# Designing a nanobody against an acyl carrier protein

The target is an acyl carrier protein from Streptomyces acidiscabies, or possibly one domain of it. Its site is mostly helical, with acidic residues surrounding hydrophobic patches and loops along the edge.

Target sequence: GPLPGGGRRTGLLRDLAKEAPAREAAVGALPSEELSEEELRALLHEQTVSVIVSEMKLERAQLDPDRSLLKSGLDSVMAIVIRRRLERLLERKLPANLVWHQQTVTAIVNYLVTSARS

Starting nanobody (VHH): DVQLVESGGGLVQPGGSLRLSCAASGRDFSSYDMGWFRQAPGKEREFVVAILSSGRTVDAVSLEGRFTISRDNAKNTVYLQINSLRPEDTAVYYCASSPSLAGFFGFSEGAQAYWGQGTLVTVSS

Modelled complex:
């Protein structure tokens, strides 16, 4: 059909079953309590890659998840922006030096999975 | 054993909006997670947004909330609302379904994602 527009489900500000909401959770809300560790890790990996390639202006094929982001051109402004976008994804604070300390997509994702479960 | 057919793609101007539809056939639509992905020319397919069978949604944080998913279980249909279209949104948009979010990303050995054939969205500058 044409534009059914916003129905919703419950979660916090979500809709009931018979409508789809225009929701403030449209940006990065993470339903971690409903996800297995496998699902959470897969989602966090995808989101982390997406944030990084967007901010660093890379193609996905250029990004080796086990290679230091410094070697791919990370600078201090990028590191701050990446961390803040990941904070919005998790809806919690992350260490100021997260990207510098972890250095790789894989290490960042491992940290995020642990943080989302705590 | 699930068939997905996307529709609603087309040519739009920057700043416009577009709604895509995905008709699902086969079994157990309401028990599957549904999602939208896109693939721009020369790039790898990327995640846009998903809606869990529970109704919870998650979108790619990098896309800044311009993409909204909804589902209508009575019609076995999933929708993608795209707002504030930009030339970089030009891509083939794919509907996907899986019993598990991990299946969308190739991380699940026991869950297989099903994909539609895609619908082209072109945003002319």
């Amino acid at each position: 059909g044409p534009l059914p527009g916003g129905g919703r489900r419950t979660g916090l500000l979500r809709d009931l079953a018979k409508e789809a909401p225009a929701r403030e959770a449209a940006v990065g809300a993470l339903p971690s309590e409903e996800l297995s560790e496998e699902e959470l890790r897969a989602l966090l990996h995808e989101q982390t890659v997406s944030v990084i390639v967007s901010e660093m202006k890379l193609e996905r094929a250029q990004l080796d998840p086990d290679r230091s982001l410094l070697k791919s051109g990370l600078d201090s402004v990028m590191a701050i922006v990446i961390r803040r976008r990941l904070e919005r994804l998790l809806e919690r604070k992350l260490p100021a030096n997260l990207v510098w300390h972890q250095q790789t997509v894989t290490a960042i994702v491992n940290y995020l999975v642990t943080s989302a479960r705590s | 054993d699930v068939q997905l057919v996307e529709s609603g793609g087309g040519l739009v101007q920057p700043g416009g909006s577009l709604r895509l539809s995905c008709a699902a056939s086969g079994r157990d639509f309401s028990s599957y997670d549904m999602g939208w992905f896109r693939q721009a020319p020369g790039k790898e397919r990327e995640f846009v947004v998903a809606i869990l069978s529970s109704g919870r949604t998650v979108d790619a944080v990098s896309l800044e909330g311009r993409f909204t998913i909804s589902r209508d279980n009575a019609k076995n249909t999933v929708y993608l609302q795209i707002n504030s279209l930009r030339p970089e949104d030009t891509a083939v948009y794919y509907c996907a379904s899986s019993p598990s979010l991990a299946g969308f990303f190739g991380f699940s050995e026991g869950a297989q994602a099903y994909w539609g054939q895609g619908t082209l969205v072109t945003v002319s500058s």

Positions are numbered sequentially along each chain, without an antibody numbering scheme. Every structure here is computed, and every gain, loss or tie in binding is an estimate rather than a measurement. Each mutant is made from the best design so far and compared with it.

## The central helix and CDR2

The first mutant changes F to L at position 105 and E to P at position 109, both in CDR3. Binder F105 rests on target A42, L43 and E46, while E109 has no steady contact. True or false: these substitutions change predicted binding very little?

Result: True, and the starting design stays. The pose shifts, but L105 covers the same target residues and P109 makes no steady contact. This suggests that the patch accepts a sizeable hydrophobic side chain without requiring a ring.

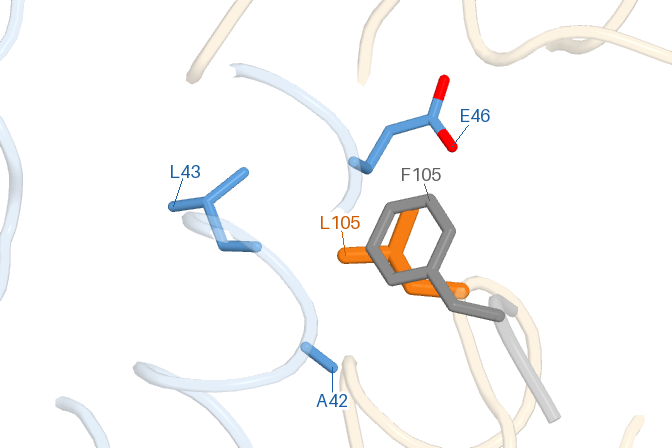
F to L at position 105 beside target A42, L43 and E46, with the old side chain gray, the new one orange and target residues blue. Only one of the repeated predictions is pictured each time, with dashes for its possible hydrogen bonds; the text counts only contacts that most of the models share.

In CDR2, binder G55 has no steady contact and T57 only grazes target A29. Would you expect G to Y at position 55, with T to D at position 57, to help the binder engage the target?

Result: No, predicted engagement is far weaker, and no reliable pose emerges. The loop may need glycine's flexibility, or aspartate may be unwelcome near an acidic surface. The sparse original contacts do not settle it.

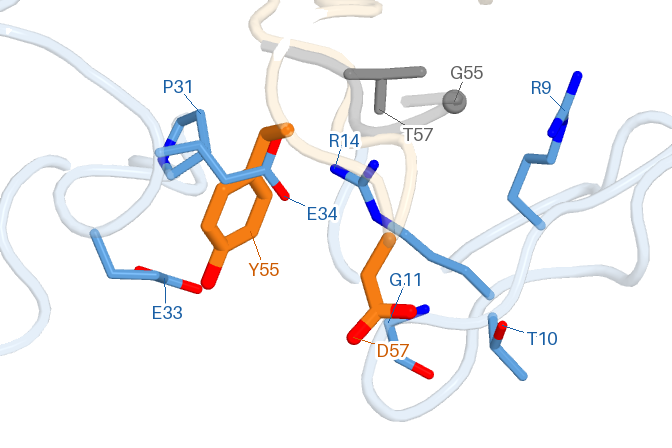
T to D at position 57 and G to Y at position 55, overlaid on the earlier pose near target R14, P31, E33 and E34.

Binder V58 in CDR2 lies against target L43, and G103 in CDR3 has no steady contact. Does a mutant with V to I at position 58 and G to A at position 103 show enhanced predicted affinity?

Result: Yes, enhanced, and it becomes the best design so far. In a shifted pose, I58 reaches target P31 as well as L43, although binder F47 loses touch with L43. Isoleucine's extra carbon may fill this hydrophobic space better. A103 makes no steady contact but could stiffen its loop, so neither substitution can take sole credit.

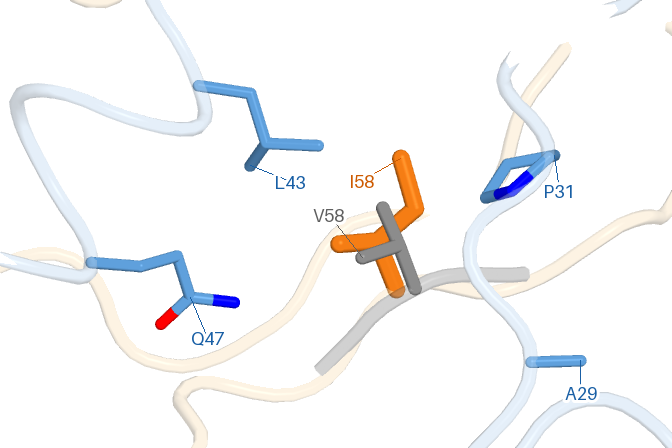
V to I at position 58, with target A29, P31, L43 and Q47.

## Positions 52 and 105 and the surrounding loops

Binder L52 sits against target P31 and E34, and S108 brushes target E38. With L to F at position 52 and S to G at position 108, does predicted binding retain, exceed or fall short of its current level?

Result: It falls short. F52 touches target P31 and L35 but not E34, and binder I58 trades target P31 for L30. The ring may be crowding its neighbor, and a new backbone hydrogen bond from G108 to target E38 does not appear to compensate.

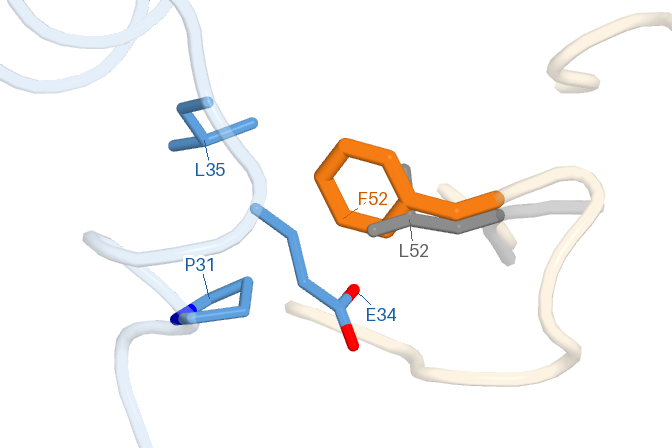
L to F at position 52, with target P31, E34 and L35.

The next mutant changes F to T at position 105, where the ring covers target A42, L43 and E46, and S to L at position 108, where serine lightly touches target E38. In predicted binding, is this an improvement or a regression?

Result: A large regression, with no dependable pose. Threonine is probably too small and polar to cover the patch, while leucine would put a greasy group beside a target carboxylate. Either could contribute.

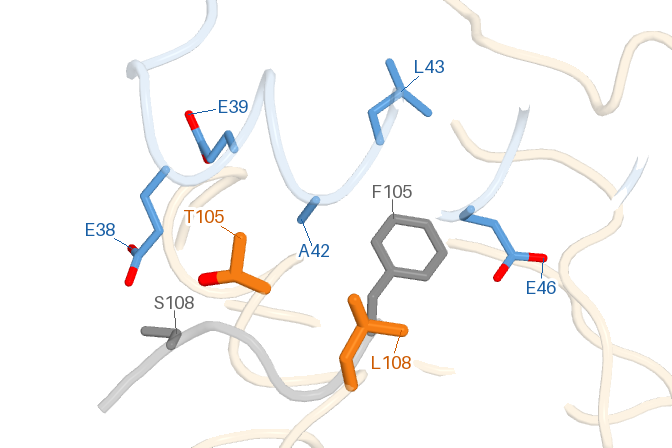
F to T at position 105 and S to L at position 108, overlaid on the earlier pose with target E38, E39, A42, L43 and E46.

Binder L52 contacts target P31 and E34, and D59 has a backbone hydrogen bond with target Q47. True or false: L to P at position 52, with D to F at position 59, changes predicted binding very little?

Result: False; it deteriorates sharply, and the model cannot place the binder with confidence. Proline removes a backbone NH and may distort CDR2. Phenylalanine could in principle keep the backbone bond at 59, but its bulk might disturb that arrangement.

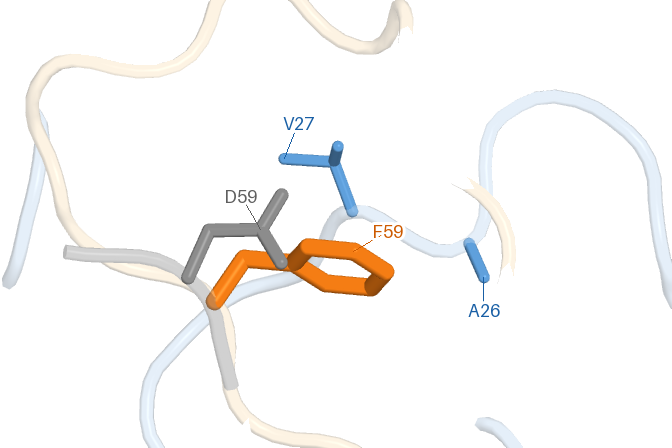
D to F at position 59, with target A26 and V27.

Would you expect L to N at position 52 and F to N at position 105 to help engagement? The binder's leucine currently meets target P31 and E34, and its phenylalanine meets target A42, L43 and E46.

Result: No, they are predicted to hinder it severely, leaving no convincing pose. Both exchange a hydrophobic side chain for a small amide, which is likely a poor partner for the target's nonpolar surfaces.

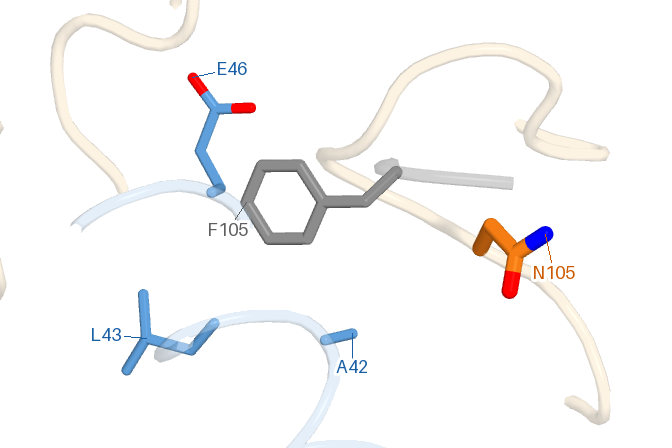
F to N at position 105, overlaid on the earlier pose with target A42, L43 and E46.

## Around target E38 and E39

In CDR3, binder P99 has no steady contact, S100 hydrogen bonds to target E39, and E109 now skims target E38. Does a mutant with P to L at position 99, S to N at position 100 and E to P at position 109 show enhanced predicted affinity?

Result: Yes, and all three substitutions are carried forward. N100 hydrogen bonds to target E38, L99 just reaches target E39, and P109 has no steady contact. Binder L101 gives up a contact with target L43. Removing a negative charge near E38 may help, but proline at 109 was also in the first, neutral mutant, so the benefit may depend on the reshaped loop as a whole.

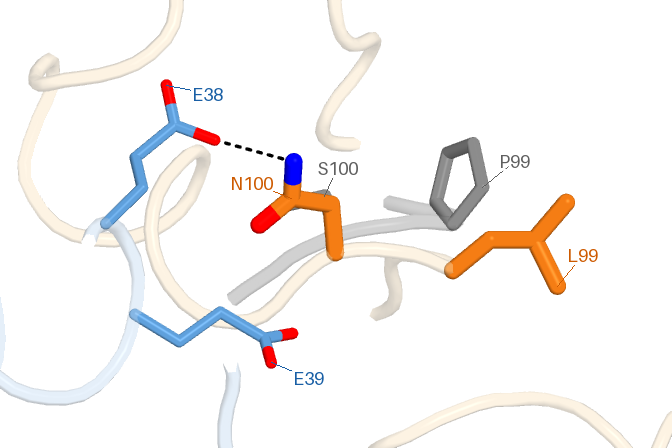
S to N at position 100 and P to L at position 99, with target E38 and E39.

Binder S108 now hydrogen bonds to target E38, and F105 still covers target A42, L43 and E46. With F to Y at position 105 and S to K at position 108, is predicted binding retained, exceeded or reduced?

Result: It is reduced. K108 forms a salt bridge with target E38, but the pose shifts, binder N100 loses its bond to E38, and Y105 misses target L43. The new charge pair may merely displace a useful bond, and tyrosine's hydroxyl may suit the hydrophobic patch poorly.

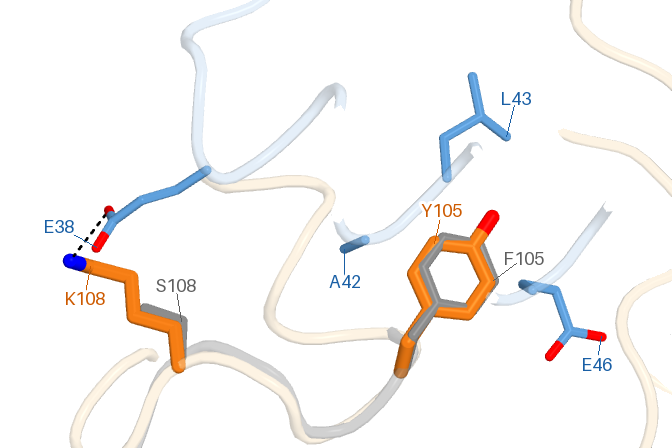
F to Y at position 105 and S to K at position 108, with target E38, A42, L43 and E46.

Binder D33 in CDR1 lies near the like charge of target E39. Binder L101 leans on target L35 and E39, with a backbone hydrogen bond to E39. Is D to Y at position 33, with L to Y at position 101, a predicted improvement or regression?

Result: Neither; it performs on par and is not kept. Y33 contacts target L35 and E39 and hydrogen bonds to E39, while Y101 keeps the backbone bond and touches target E39 and L43. Binder R56 gains a hydrogen bond to the backbone of target L30 but stops packing against E34, and F105 loses target L43. The gains and losses may cancel.

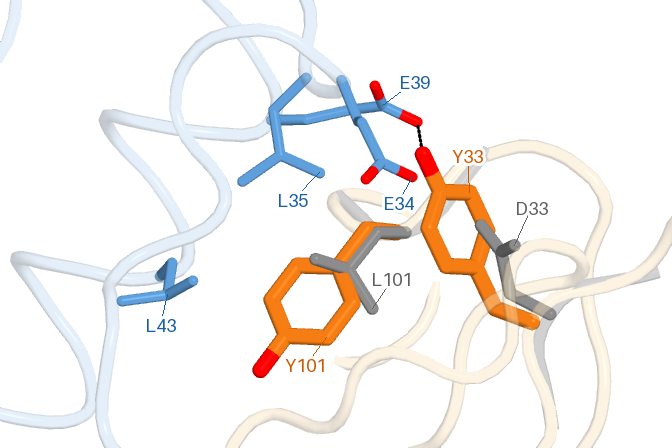
L to Y at position 101 and D to Y at position 33, with target E34, L35, E39 and L43.

## The P31–E34 edge and the CDR3 face

This mutant changes L to N at position 52, S to G at position 54 and L to F at position 101. Binder L52 touches target P31, E34 and L35, S54 hydrogen bonds to target E34, and L101 holds target L35 and E39. True or false: predicted binding changes very little?

Result: False; it drops steeply, with no trustworthy pose. Losing both leucine's hydrophobic surface and serine's hydroxyl plausibly loosens CDR2. The ring at 101 is a less obvious suspect, since tyrosine was tolerated there alongside Y33.

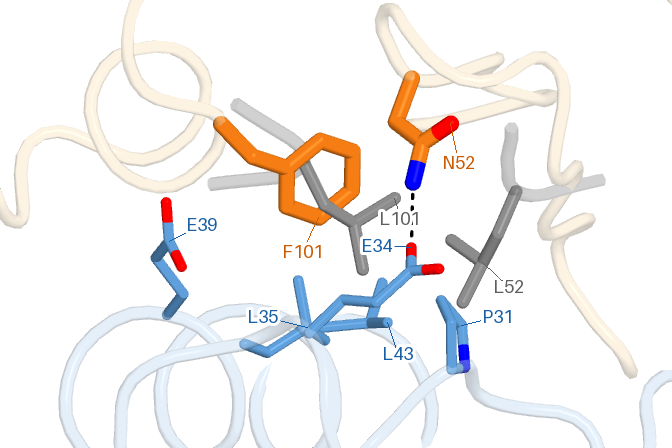
L to F at position 101 and L to N at position 52, with target P31, E34, L35, E39 and L43.

Binder R56 lies along target P31 and E34 and forms a salt bridge with E34, while S108 hydrogen bonds to target E38. Would you expect R to I at position 56 and S to K at position 108 to help engagement?

Result: No, they should hinder it, according to the prediction. I56 keeps the packing but cannot form the salt bridge. As the pose shifts, binder L52 leaves target P31 and E34, and S54 loses its bond to E34. K108 pairs with target E38 and binder V61 gains packing against target Q47, apparently too little to offset the loosened CDR2.

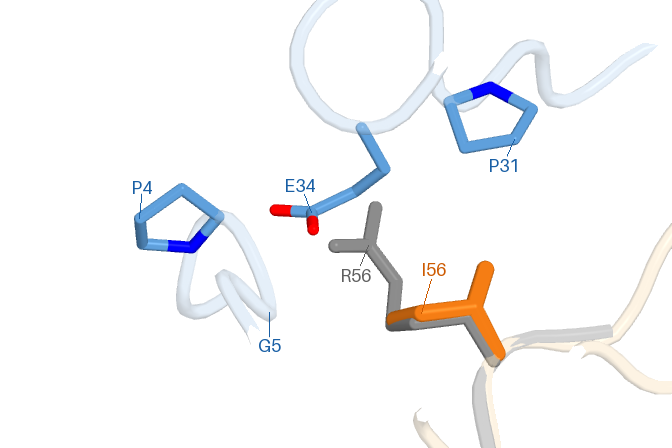
R to I at position 56, with the old binder overlaid on the new pose near target P4, G5, P31 and E34.

Binder F104 has no steady contact, and F107 rests on target A42 and H45. Does F to L at position 104, with F to R at position 107, give enhanced predicted affinity?

Result: Yes, and this mutant becomes the best design so far. R107 keeps the same neighbors, and L104 still has no steady contact. The pose shifts, bringing binder E44 against target A61 and taking L52 off target E34. Arginine's long stem can pack while its charge may suit the acidic surroundings, but no salt bridge appears and the contacts do not clearly explain the gain.

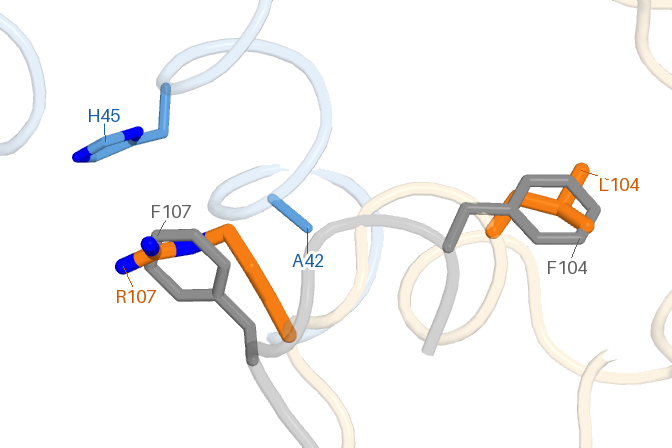
F to R at position 107 and F to L at position 104, with target A42 and H45.

Binder S31 in CDR1 has no steady contact, while F105 remains on target A42, L43 and E46. With S to N at position 31 and F to R at position 105, does the mutant retain, exceed or fall short of the current predicted binding?

Result: It falls far short and yields no credible pose. Arginine is the likelier cause: even with target E46 nearby, burying a charge against A42 and L43 would probably be costly.

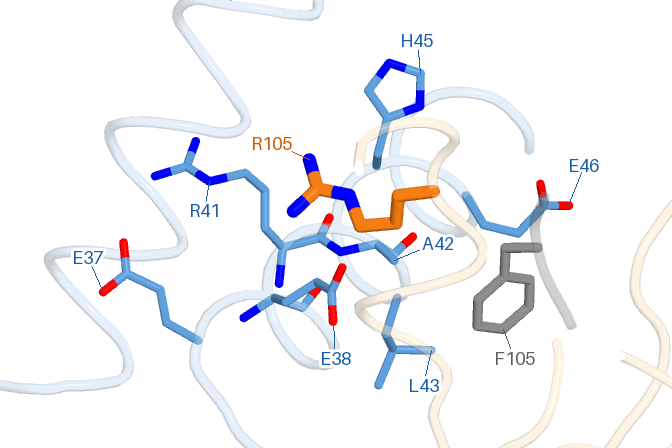
F to R at position 105, overlaid on the earlier pose with target residues including A42, L43, H45 and E46.

Binder L52 now touches only target P31, and S53 has no steady contact. In predicted binding, is L to Y at position 52, with S to F at position 53, an improvement or a regression?

Result: A large regression, with the binder's placement left uncertain. Two adjacent rings may overcrowd CDR2, consistent with the earlier decline of the mutant carrying F52.

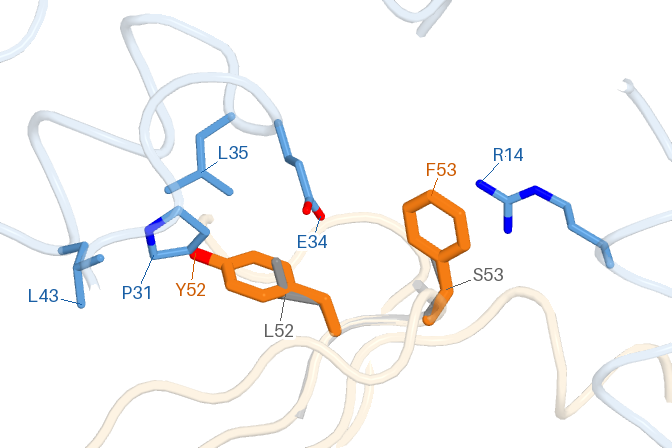
L to Y at position 52 and S to F at position 53, overlaid on the earlier pose with target R14, P31, E34, L35 and L43.

## What the target wants

The best design overall carries I58, L99, N100, A103, L104, R107 and P109. It is predicted to bind far better than the starting design, with a confidently modelled interface.

Final nanobody: DVQLVESGGGLVQPGGSLRLSCAASGRDFSSYDMGWFRQAPGKEREFVVAILSSGRTIDAVSLEGRFTISRDNAKNTVYLQINSLRPEDTAVYYCASSLNLAALFGRSPGAQAYWGQGTLVTVSS

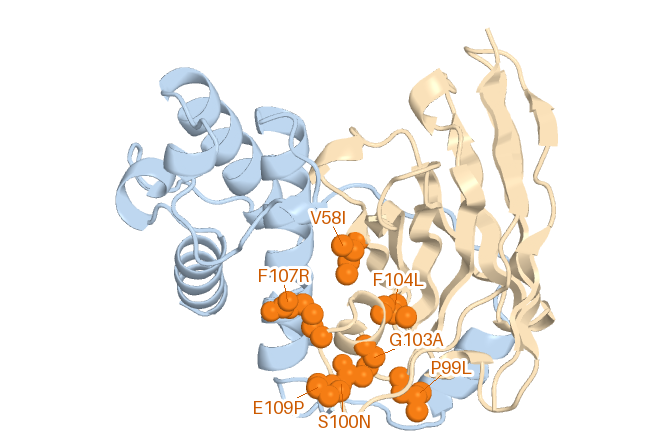
The final complex, with the target pale blue, the binder pale orange and side chains that differ from the start as orange spheres.

The predictions favor hydrophobic side chains of suitable size at the core: F or L at binder position 105 over target A42 and L43, L at 52 against target P31, and I at 58 between target P31 and L43. Binder L101 covers target L35 and E39, and R107 lies on target A42 and H45.

Along the acidic rim, they favor hydrogen bond donors and well-placed positive charge. Binder S54 and R56 hold target E34, with R56 also reaching E33, while N100 and S108 bond to target E38. Backbone bonds from binder D59 and V61 to target Q47, and a salt bridge from binder E64 to target R85, persist from the start.

They disfavor polar or charged residues at binder position 105, rings, proline or asparagine at 52, and loss of arginine at 56. Every mutant replacing S108 also has weaker predicted binding, even with a new salt bridge. Because substitutions always come in groups, these preferences are inferences, best supported at the repeatedly varied positions 52, 105 and 108.